Client: The target is a bacterial HPt domain-containing protein: MLNWDYLNEISGGDSEFIAELLNDFLNSAPALLAQIEQAIARDDAAALTRAAHTLKGSARSIGAESLAEYALALEQLGKSGQLANAPEAWQSLSEQWTQLQRYLDAHLQRNAA

The starting antibody Fv, with heavy (HC) and light (LC) chains each numbered sequentially, is: VH: QITLKESGPTLVKPTQTLTLTCSFSGFSLSTTYDYFGWIRQPPGKALEWLALIDLPDNKGHTTSLKTRLTISKDTSKNQVVLTMTNMDPVDTATYYCARDDITSPKPIYPYAIWGQGTTVTVSS VL: ELVLTQPPSVSAAPGQKVTISCSGSSSELRVHLVSWYQQLPGTAPKLLIYDDNKRPSGIPDRFSGSKSGTSATLGITGLQTGDEADYYCGTEDVLLLTYVFGGGTELTVL

Folding the sequences together gives this model.
Amino acid sequence: MLNWDYLNEISGGDSEFIAELLNDFLNSAPALLAQIEQAIARDDAAALTRAAHTLKGSARSIGAESLAEYALALEQLGKSGQLANAPEAWQSLSEQWTQLQRYLDAHLQRNAA
Amino acid sequence: QITLKESGPTLVKPTQTLTLTCSFSGFSLSTTYDYFGWIRQPPGKALEWLALIDLPDNKGHTTSLKTRLTISKDTSKNQVVLTMTNMDPVDTATYYCARDDITSPKPIYPYAIWGQGTTVTVSS
Amino acid sequence: ELVLTQPPSVSAAPGQKVTISCSGSSSELRVHLVSWYQQLPGTAPKLLIYDDNKRPSGIPDRFSGSKSGTSATLGITGLQTGDEADYYCGTEDVLLLTYVFGGGTELTVL
Repeated sequence: MLNWDYLNEISGGDSEFIAELLNDFLNSAPALLAQIEQAIARDDAAALTRAAHTLKGSARSIGAESLAEYALALEQLGKSGQLANAPEAWQSLSEQWTQLQRYLDAHLQRNAA
Repeated sequence: QITLKESGPTLVKPTQTLTLTCSFSGFSLSTTYDYFGWIRQPPGKALEWLALIDLPDNKGHTTSLKTRLTISKDTSKNQVVLTMTNMDPVDTATYYCARDDITSPKPIYPYAIWGQGTTVTVSS
Repeated sequence: ELVLTQPPSVSAAPGQKVTISCSGSSSELRVHLVSWYQQLPGTAPKLLIYDDNKRPSGIPDRFSGSKSGTSATLGITGLQTGDEADYYCGTEDVLLLTYVFGGGTELTVL
């Protein structure tokens, strides 16, 4: 789910730093997903492009490379103005997010216990 | 045609609070989903990013000045406002507002649209 | 905090090629997108390169960008006297909502 080689490299293996970074992502990602969904519903290509771009960059910052690829697909649809294809891409992104969220919750809860 | 214009005092005394306004034309803050930033440049020195704000009101500030900076927007006036407290002579600089350029179908061009800048001198 | 380091100055003759480096203080630069800006004397900066290596509309292809590891590079070929300016790299951290510019590079065309 995450590129741990990257995370260990940027943190020097500091588990508290990594946990803080992952929590920052968990705190910000739901709003970005909501913004993507709203942009699709409003047929707002510029808003879709911005929110997807931000989610992509945030996902990359924690080593969530698969989620970043799904966010990139939505960003590209926004850039091209082809929002007719966005609902299907949104569904795929939302499923990836659900899997990542479960993974992160399990990881952070295990560290807290 | 999108344009940005900085306005505010050109001379400020030490310890005073600086308030700068960025006024926009050619778009509306209420319908534009972009990052708006403030950047300064002391005479003969490098650009220094100060702060940003977006449409949902998320904000970021440069770490070294975070306690002195406030950024806000007024969508009814189509303006973004920067406030900087406790001004000092080292804060003498040209202050720019800038925004990303994002219009569909285009990529995001980071800080592609700049105002002309306003020079602020901090002197007793 | 990520710091971007640039050489203070570079110079080359008209028609030559020059490169300007931008070194990140952290491997985080690998996942952050780099932009390049030209600042002509007395003017606001102008975007030359975005997303590490892409040109906005209207920027000639003699301007190029690349990024490898923790270092980004601006290349300028066919140097013209009008290219004499300060050049800045910059990068955004979209997770932390911060931005940083490099220290700038003064290009002299001799």

Consultant: All structures and binding effects here are computed predictions, not experimental measurements.

Client: Does HC Y35F affect how the antibody binds?

Consultant: It seems to: predicted binding weakens greatly. In the starting design, our first reference, this CDR-H1 tyrosine hydrogen-bonds to target T54. Phenylalanine keeps the ring but lacks the hydroxyl, and the variant has no reliable docked position, which suggests the hydroxyl matters.

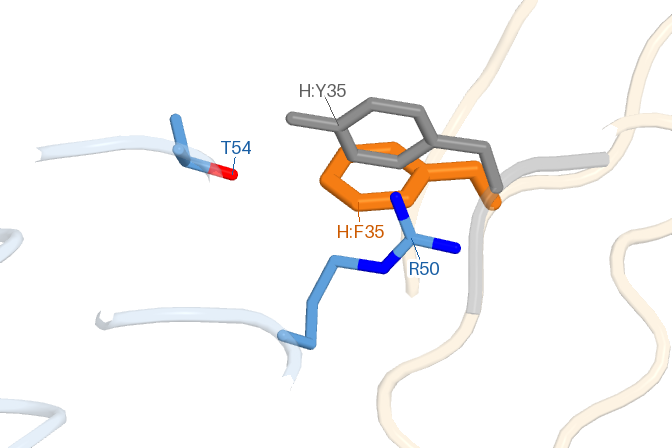
HC Y35F laid onto the reference pose, with the old side chain gray, the new one orange, and target R50 and T54 blue. Dashes in these pictures mark polar contacts in a single prediction; the text goes by what most predictions agree on, which may be fewer bonds.

Client: Would you label LC E28F a gain, a loss or neutral?

Consultant: A predicted loss. The CDR-L1 glutamate rests against target I10, whereas phenylalanine finds no lasting partner. Elsewhere, HC D34 loses its salt bridge to target R50, HC D100 its packing against that arginine, and HC I102 its contact with target A46. LC V94 gains a contact with target S58, apparently too little to compensate.

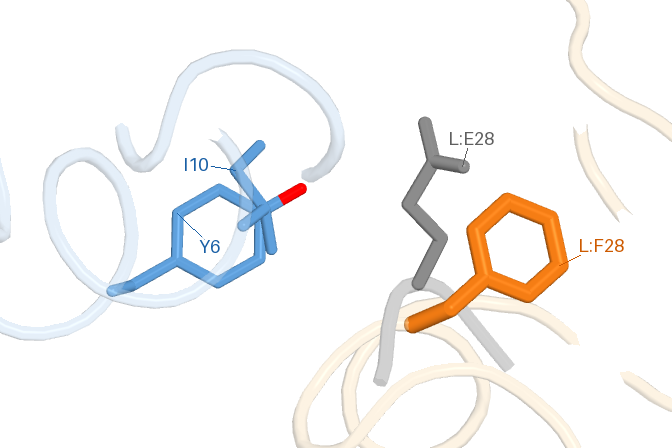
LC E28F with target Y6 and I10.

Client: Does binding survive HC P107A intact?

Consultant: No, it is predicted to weaken sharply. This CDR-H3 proline only grazes target K79, yet with alanine the complex cannot be modelled confidently. So slight a contact hardly explains that; proline's rigid backbone may hold the loop in shape.

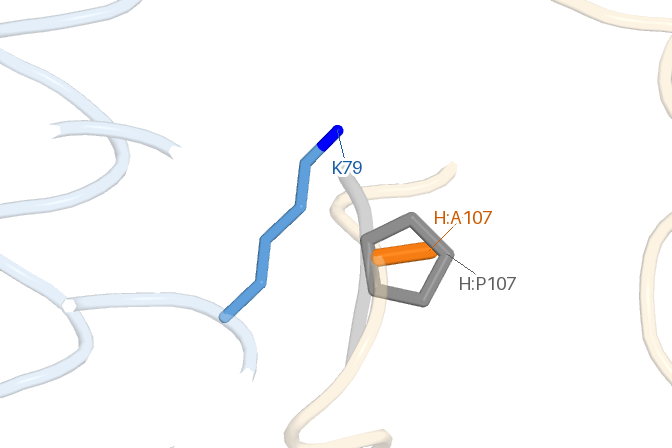
HC P107A laid onto the reference pose, with target K79.

Client: Is HC Y35G likely to gain or lose affinity?

Consultant: It is expected to lose a great deal. Glycine removes both the ring and the hydroxyl that bonds to target T54, and no dependable binding mode emerges. Since phenylalanine also fares badly, the position seems to need the whole tyrosine.

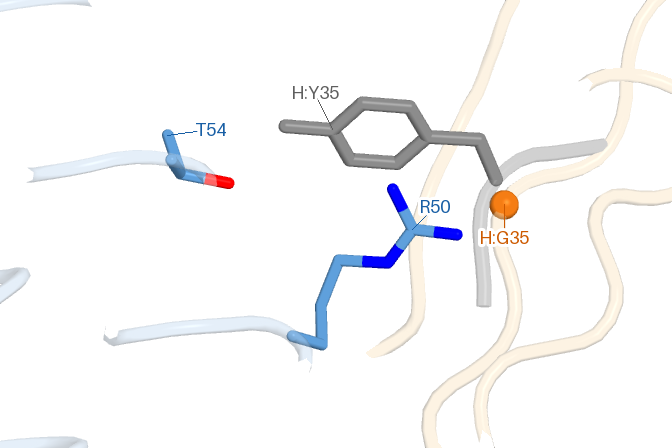
HC Y35G laid onto the reference pose, with target R50 and T54.

Client: How does HC P56S alter recognition of the target?

Consultant: Predicted recognition becomes much worse. The CDR-H2 proline just brushes target Q35, and with serine the antibody's placement is uncertain. Added loop flexibility is a more plausible cause than losing that marginal contact.

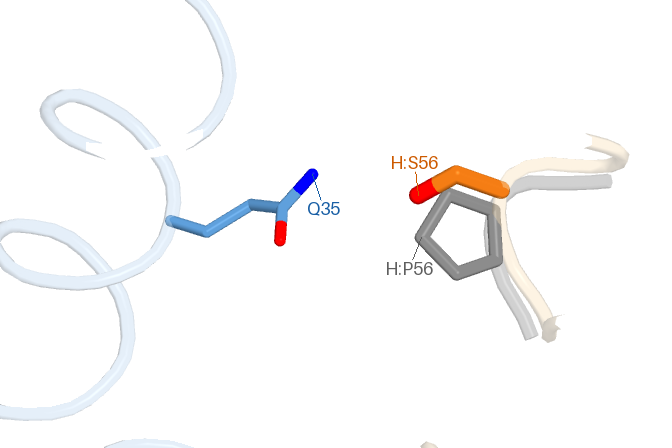
HC P56S laid onto the reference pose, with target Q35.

Client: Tell me whether LC L96D affects binding.

Consultant: It appears to: modelled binding is far weaker. The CDR-L3 leucine lightly touches target D24. Aspartate would put one negative charge beside another, so repulsion is a reasonable inference, though the variant gives no trustworthy structure to check.

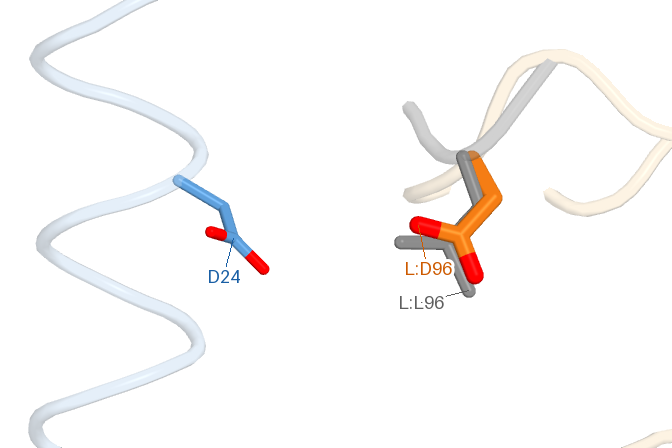
LC L96D laid onto the reference pose, with target D24.

Client: Is HC D34E a gain, a loss or neutral?

Consultant: A large predicted loss. The CDR-H1 aspartate forms a salt bridge with target R50. Glutamate keeps the charge, yet no convincing complex results. Its extra methylene may misplace the carboxylate or disturb the loop.

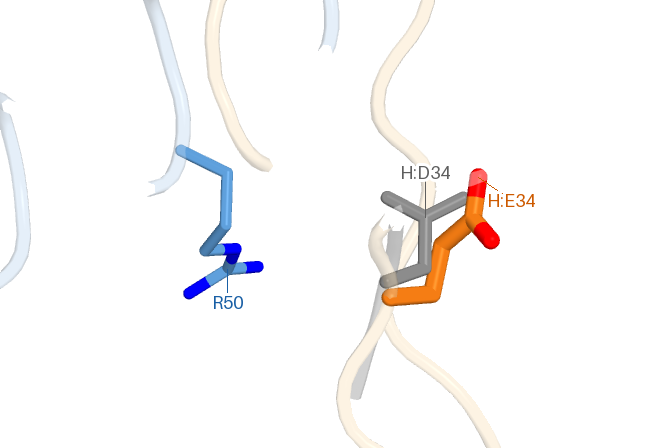
HC D34E with target R50.

Client: Does binding hold up under LC V31T?

Consultant: No, computed binding falls steeply. The CDR-L1 valine sits against target Y6 and R60, while the threonine variant cannot be placed with confidence. The two are similar in size, so swapping a methyl for a hydroxyl probably spoils a nonpolar contact.

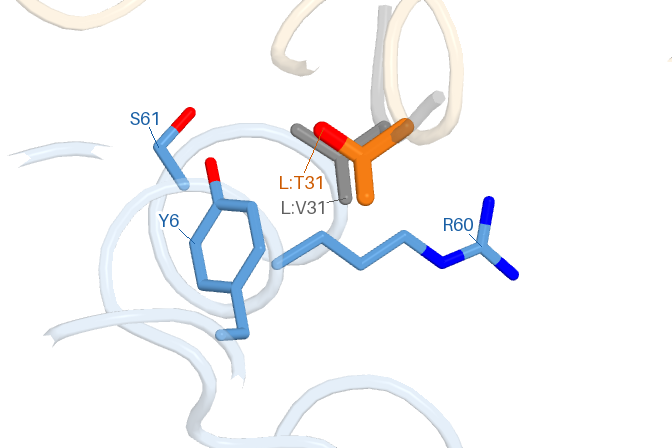
LC V31T laid onto the reference pose, with target Y6, R60 and S61.

Client: Assess whether HC P105S gains or loses affinity.

Consultant: It is predicted to lose heavily. This CDR-H3 proline skims target K79 and G81, and serine leaves the docking unresolved. As with HC P107, the contacts explain little, and backbone restraint may be what counts.

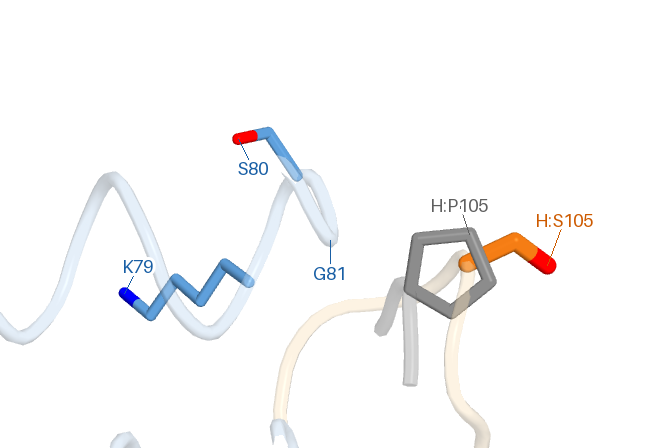
HC P105S laid onto the reference pose, with target K79, S80 and G81.

Client: What does HC L55W do to recognition?

Consultant: Predicted recognition improves, and this variant becomes the reference. Neither leucine nor tryptophan at this CDR-H2 position keeps a contact with the target. The only addition is LC K54 approaching target K79, a pairing of like charges, so the contacts don't explain the gain. Tryptophan might support the antibody's own loops.

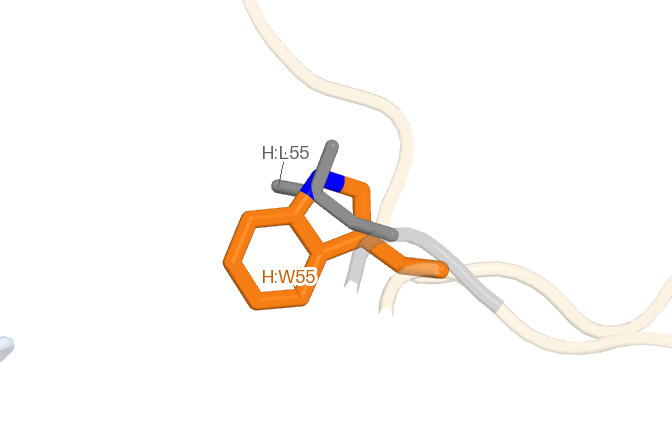
HC L55W, with no target residue close enough to be drawn.

Client: Does LC L96R make a difference to binding?

Consultant: It seems to: predicted binding improves greatly, and the mutation joins HC L55W in the reference. Where leucine brushes target D24, arginine lightly touches target F17 and L21. Given the loss with aspartate, positive charge may suit the surroundings of the acidic D24. No salt bridge appears, however, and these faint contacts don't account for so large an effect.

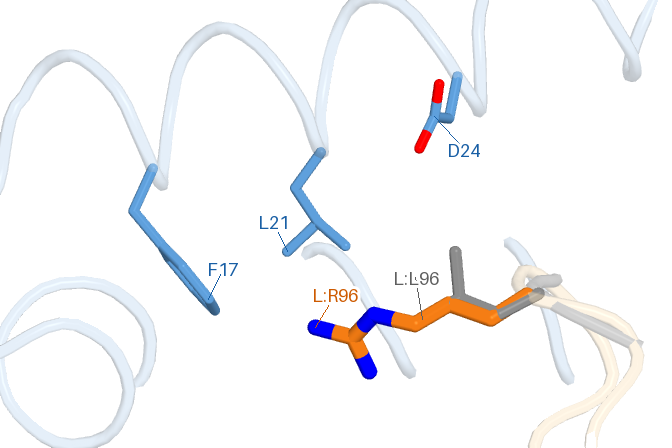
LC L96R with target F17, L21 and D24.

Client: How would you label HC Y33F: gain, loss or neutral?

Consultant: About neutral in the predictions, so tyrosine stays. In the current reference, this CDR-H1 residue hydrogen-bonds to target R42 and lies against A47. Phenylalanine gives up the bond but packs with target A47, R50 and A51. That may offset the missing hydroxyl, in contrast to the same swap at HC Y35.

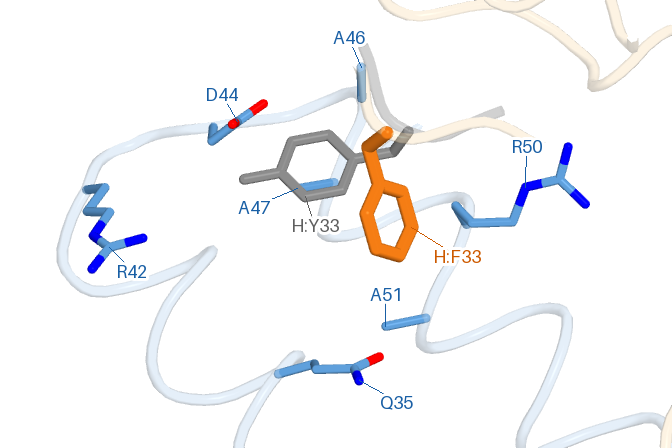
HC Y33F with nearby target residues, including R42, A47, R50 and A51.

Client: Does binding survive LC V31I intact?

Consultant: No, it is predicted to be far weaker. Isoleucine keeps valine's contacts with target Y6 and R60 and adds S61, so more contact is not necessarily better. Together with the threonine result, this suggests a snug site that tolerates neither extra bulk nor polarity.

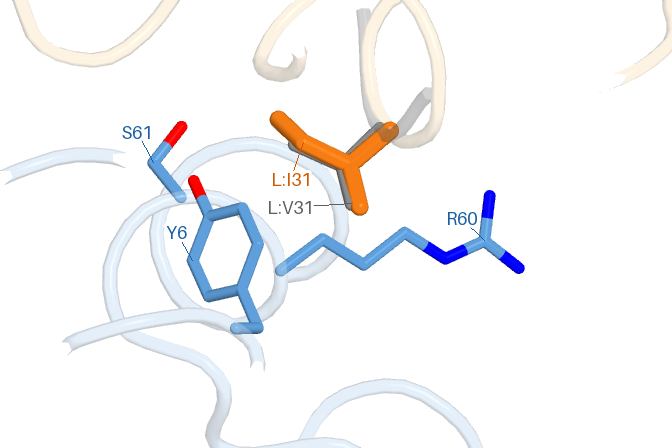
LC V31I with target Y6, R60 and S61.

Client: Is HC K106G likely to raise or lower affinity?

Consultant: It is expected to raise it, and the mutation is carried into the reference. The CDR-H3 lysine makes only glancing contact with target K79, whereas glycine forms a backbone-to-backbone hydrogen bond with it. Neighbouring HC P105 now settles against target S80 and G81. Removing a long positive side chain near another lysine, and freeing the backbone, probably lets the loop move closer.

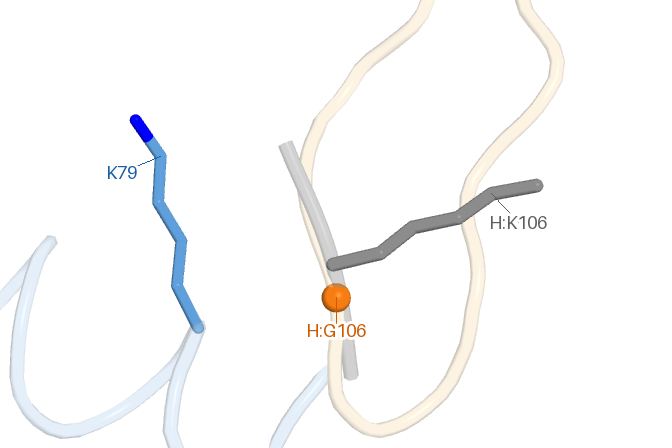
HC K106G with target K79.

Client: How does LC L33E alter recognition?

Consultant: Predicted recognition is essentially unchanged, so the reference keeps leucine. This CDR-L1 residue grazes target H53 and K56, and glutamate makes a salt bridge with K56. HC Y33 also gains packing and a hydrogen bond with target D44, and HC Y35 a hydrogen bond to target T54. The cost of stripping water from these polar groups may cancel the benefit.

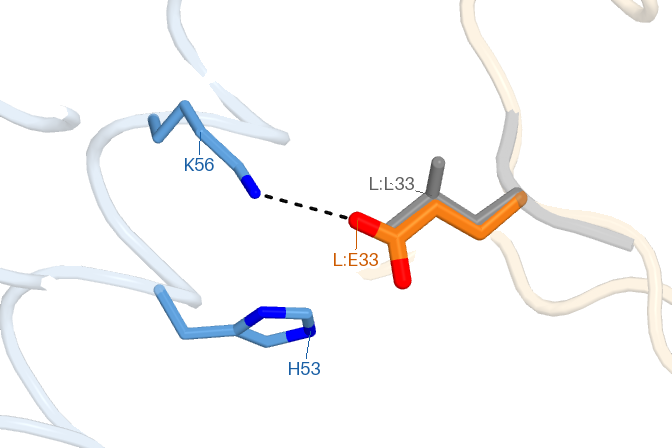
LC L33E with target H53 and K56.

Client: Which design is best overall?

Consultant: The one combining HC L55W/K106G with LC L96R. It is predicted to bind far better than the start, with a confidently modelled interface: VH: QITLKESGPTLVKPTQTLTLTCSFSGFSLSTTYDYFGWIRQPPGKALEWLALIDWPDNKGHTTSLKTRLTISKDTSKNQVVLTMTNMDPVDTATYYCARDDITSPGPIYPYAIWGQGTTVTVSS VL: ELVLTQPPSVSAAPGQKVTISCSGSSSELRVHLVSWYQQLPGTAPKLLIYDDNKRPSGIPDRFSGSKSGTSATLGITGLQTGDEADYYCGTEDVLRLTYVFGGGTELTVL

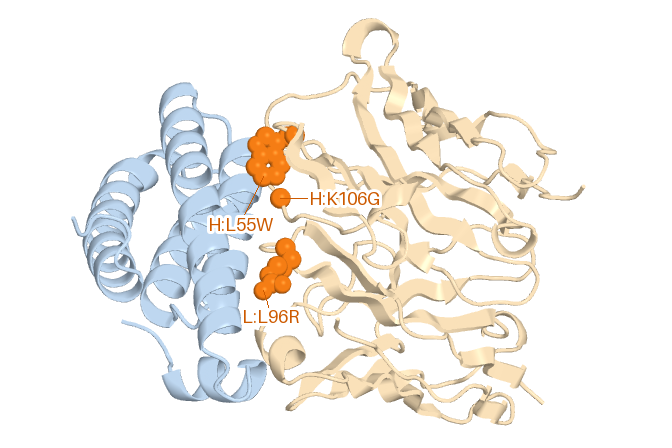
The final complex, with the target pale blue, the antibody pale orange and side chains that differ from the start as orange spheres.

Client: What does this target want from a binder?

Consultant: The predictions favor acidic and aromatic side chains around target R50. In the final model, HC D100 supplies the salt bridge, while HC Y33 and Y35 pack against the arginine. Aliphatic residues cover the helical surface: HC I102 meets target A46, HC I108 meets T49, R50 and H53, LC V94 meets T54 and G57, and LC L95 lies on the patch around L21 and F25. LC V31 fits against target Y6 and R60.

Around these, LC S27 and R30 make polar contacts with target E9, LC E28 rests on target I10, and LC D51 pairs with target K79. Glycine is favored at HC 106, where its backbone can bond to target K79. So are arginine at LC 96 and tryptophan at HC 55, for less certain reasons.

The predictions argue against replacing the prolines at HC 56, 105 and 107, trimming HC Y35, or lengthening HC D34, although its salt bridge is absent from the final model. They also disfavor aspartate at LC 96, phenylalanine at LC 28, and a larger or more polar side chain at LC 31.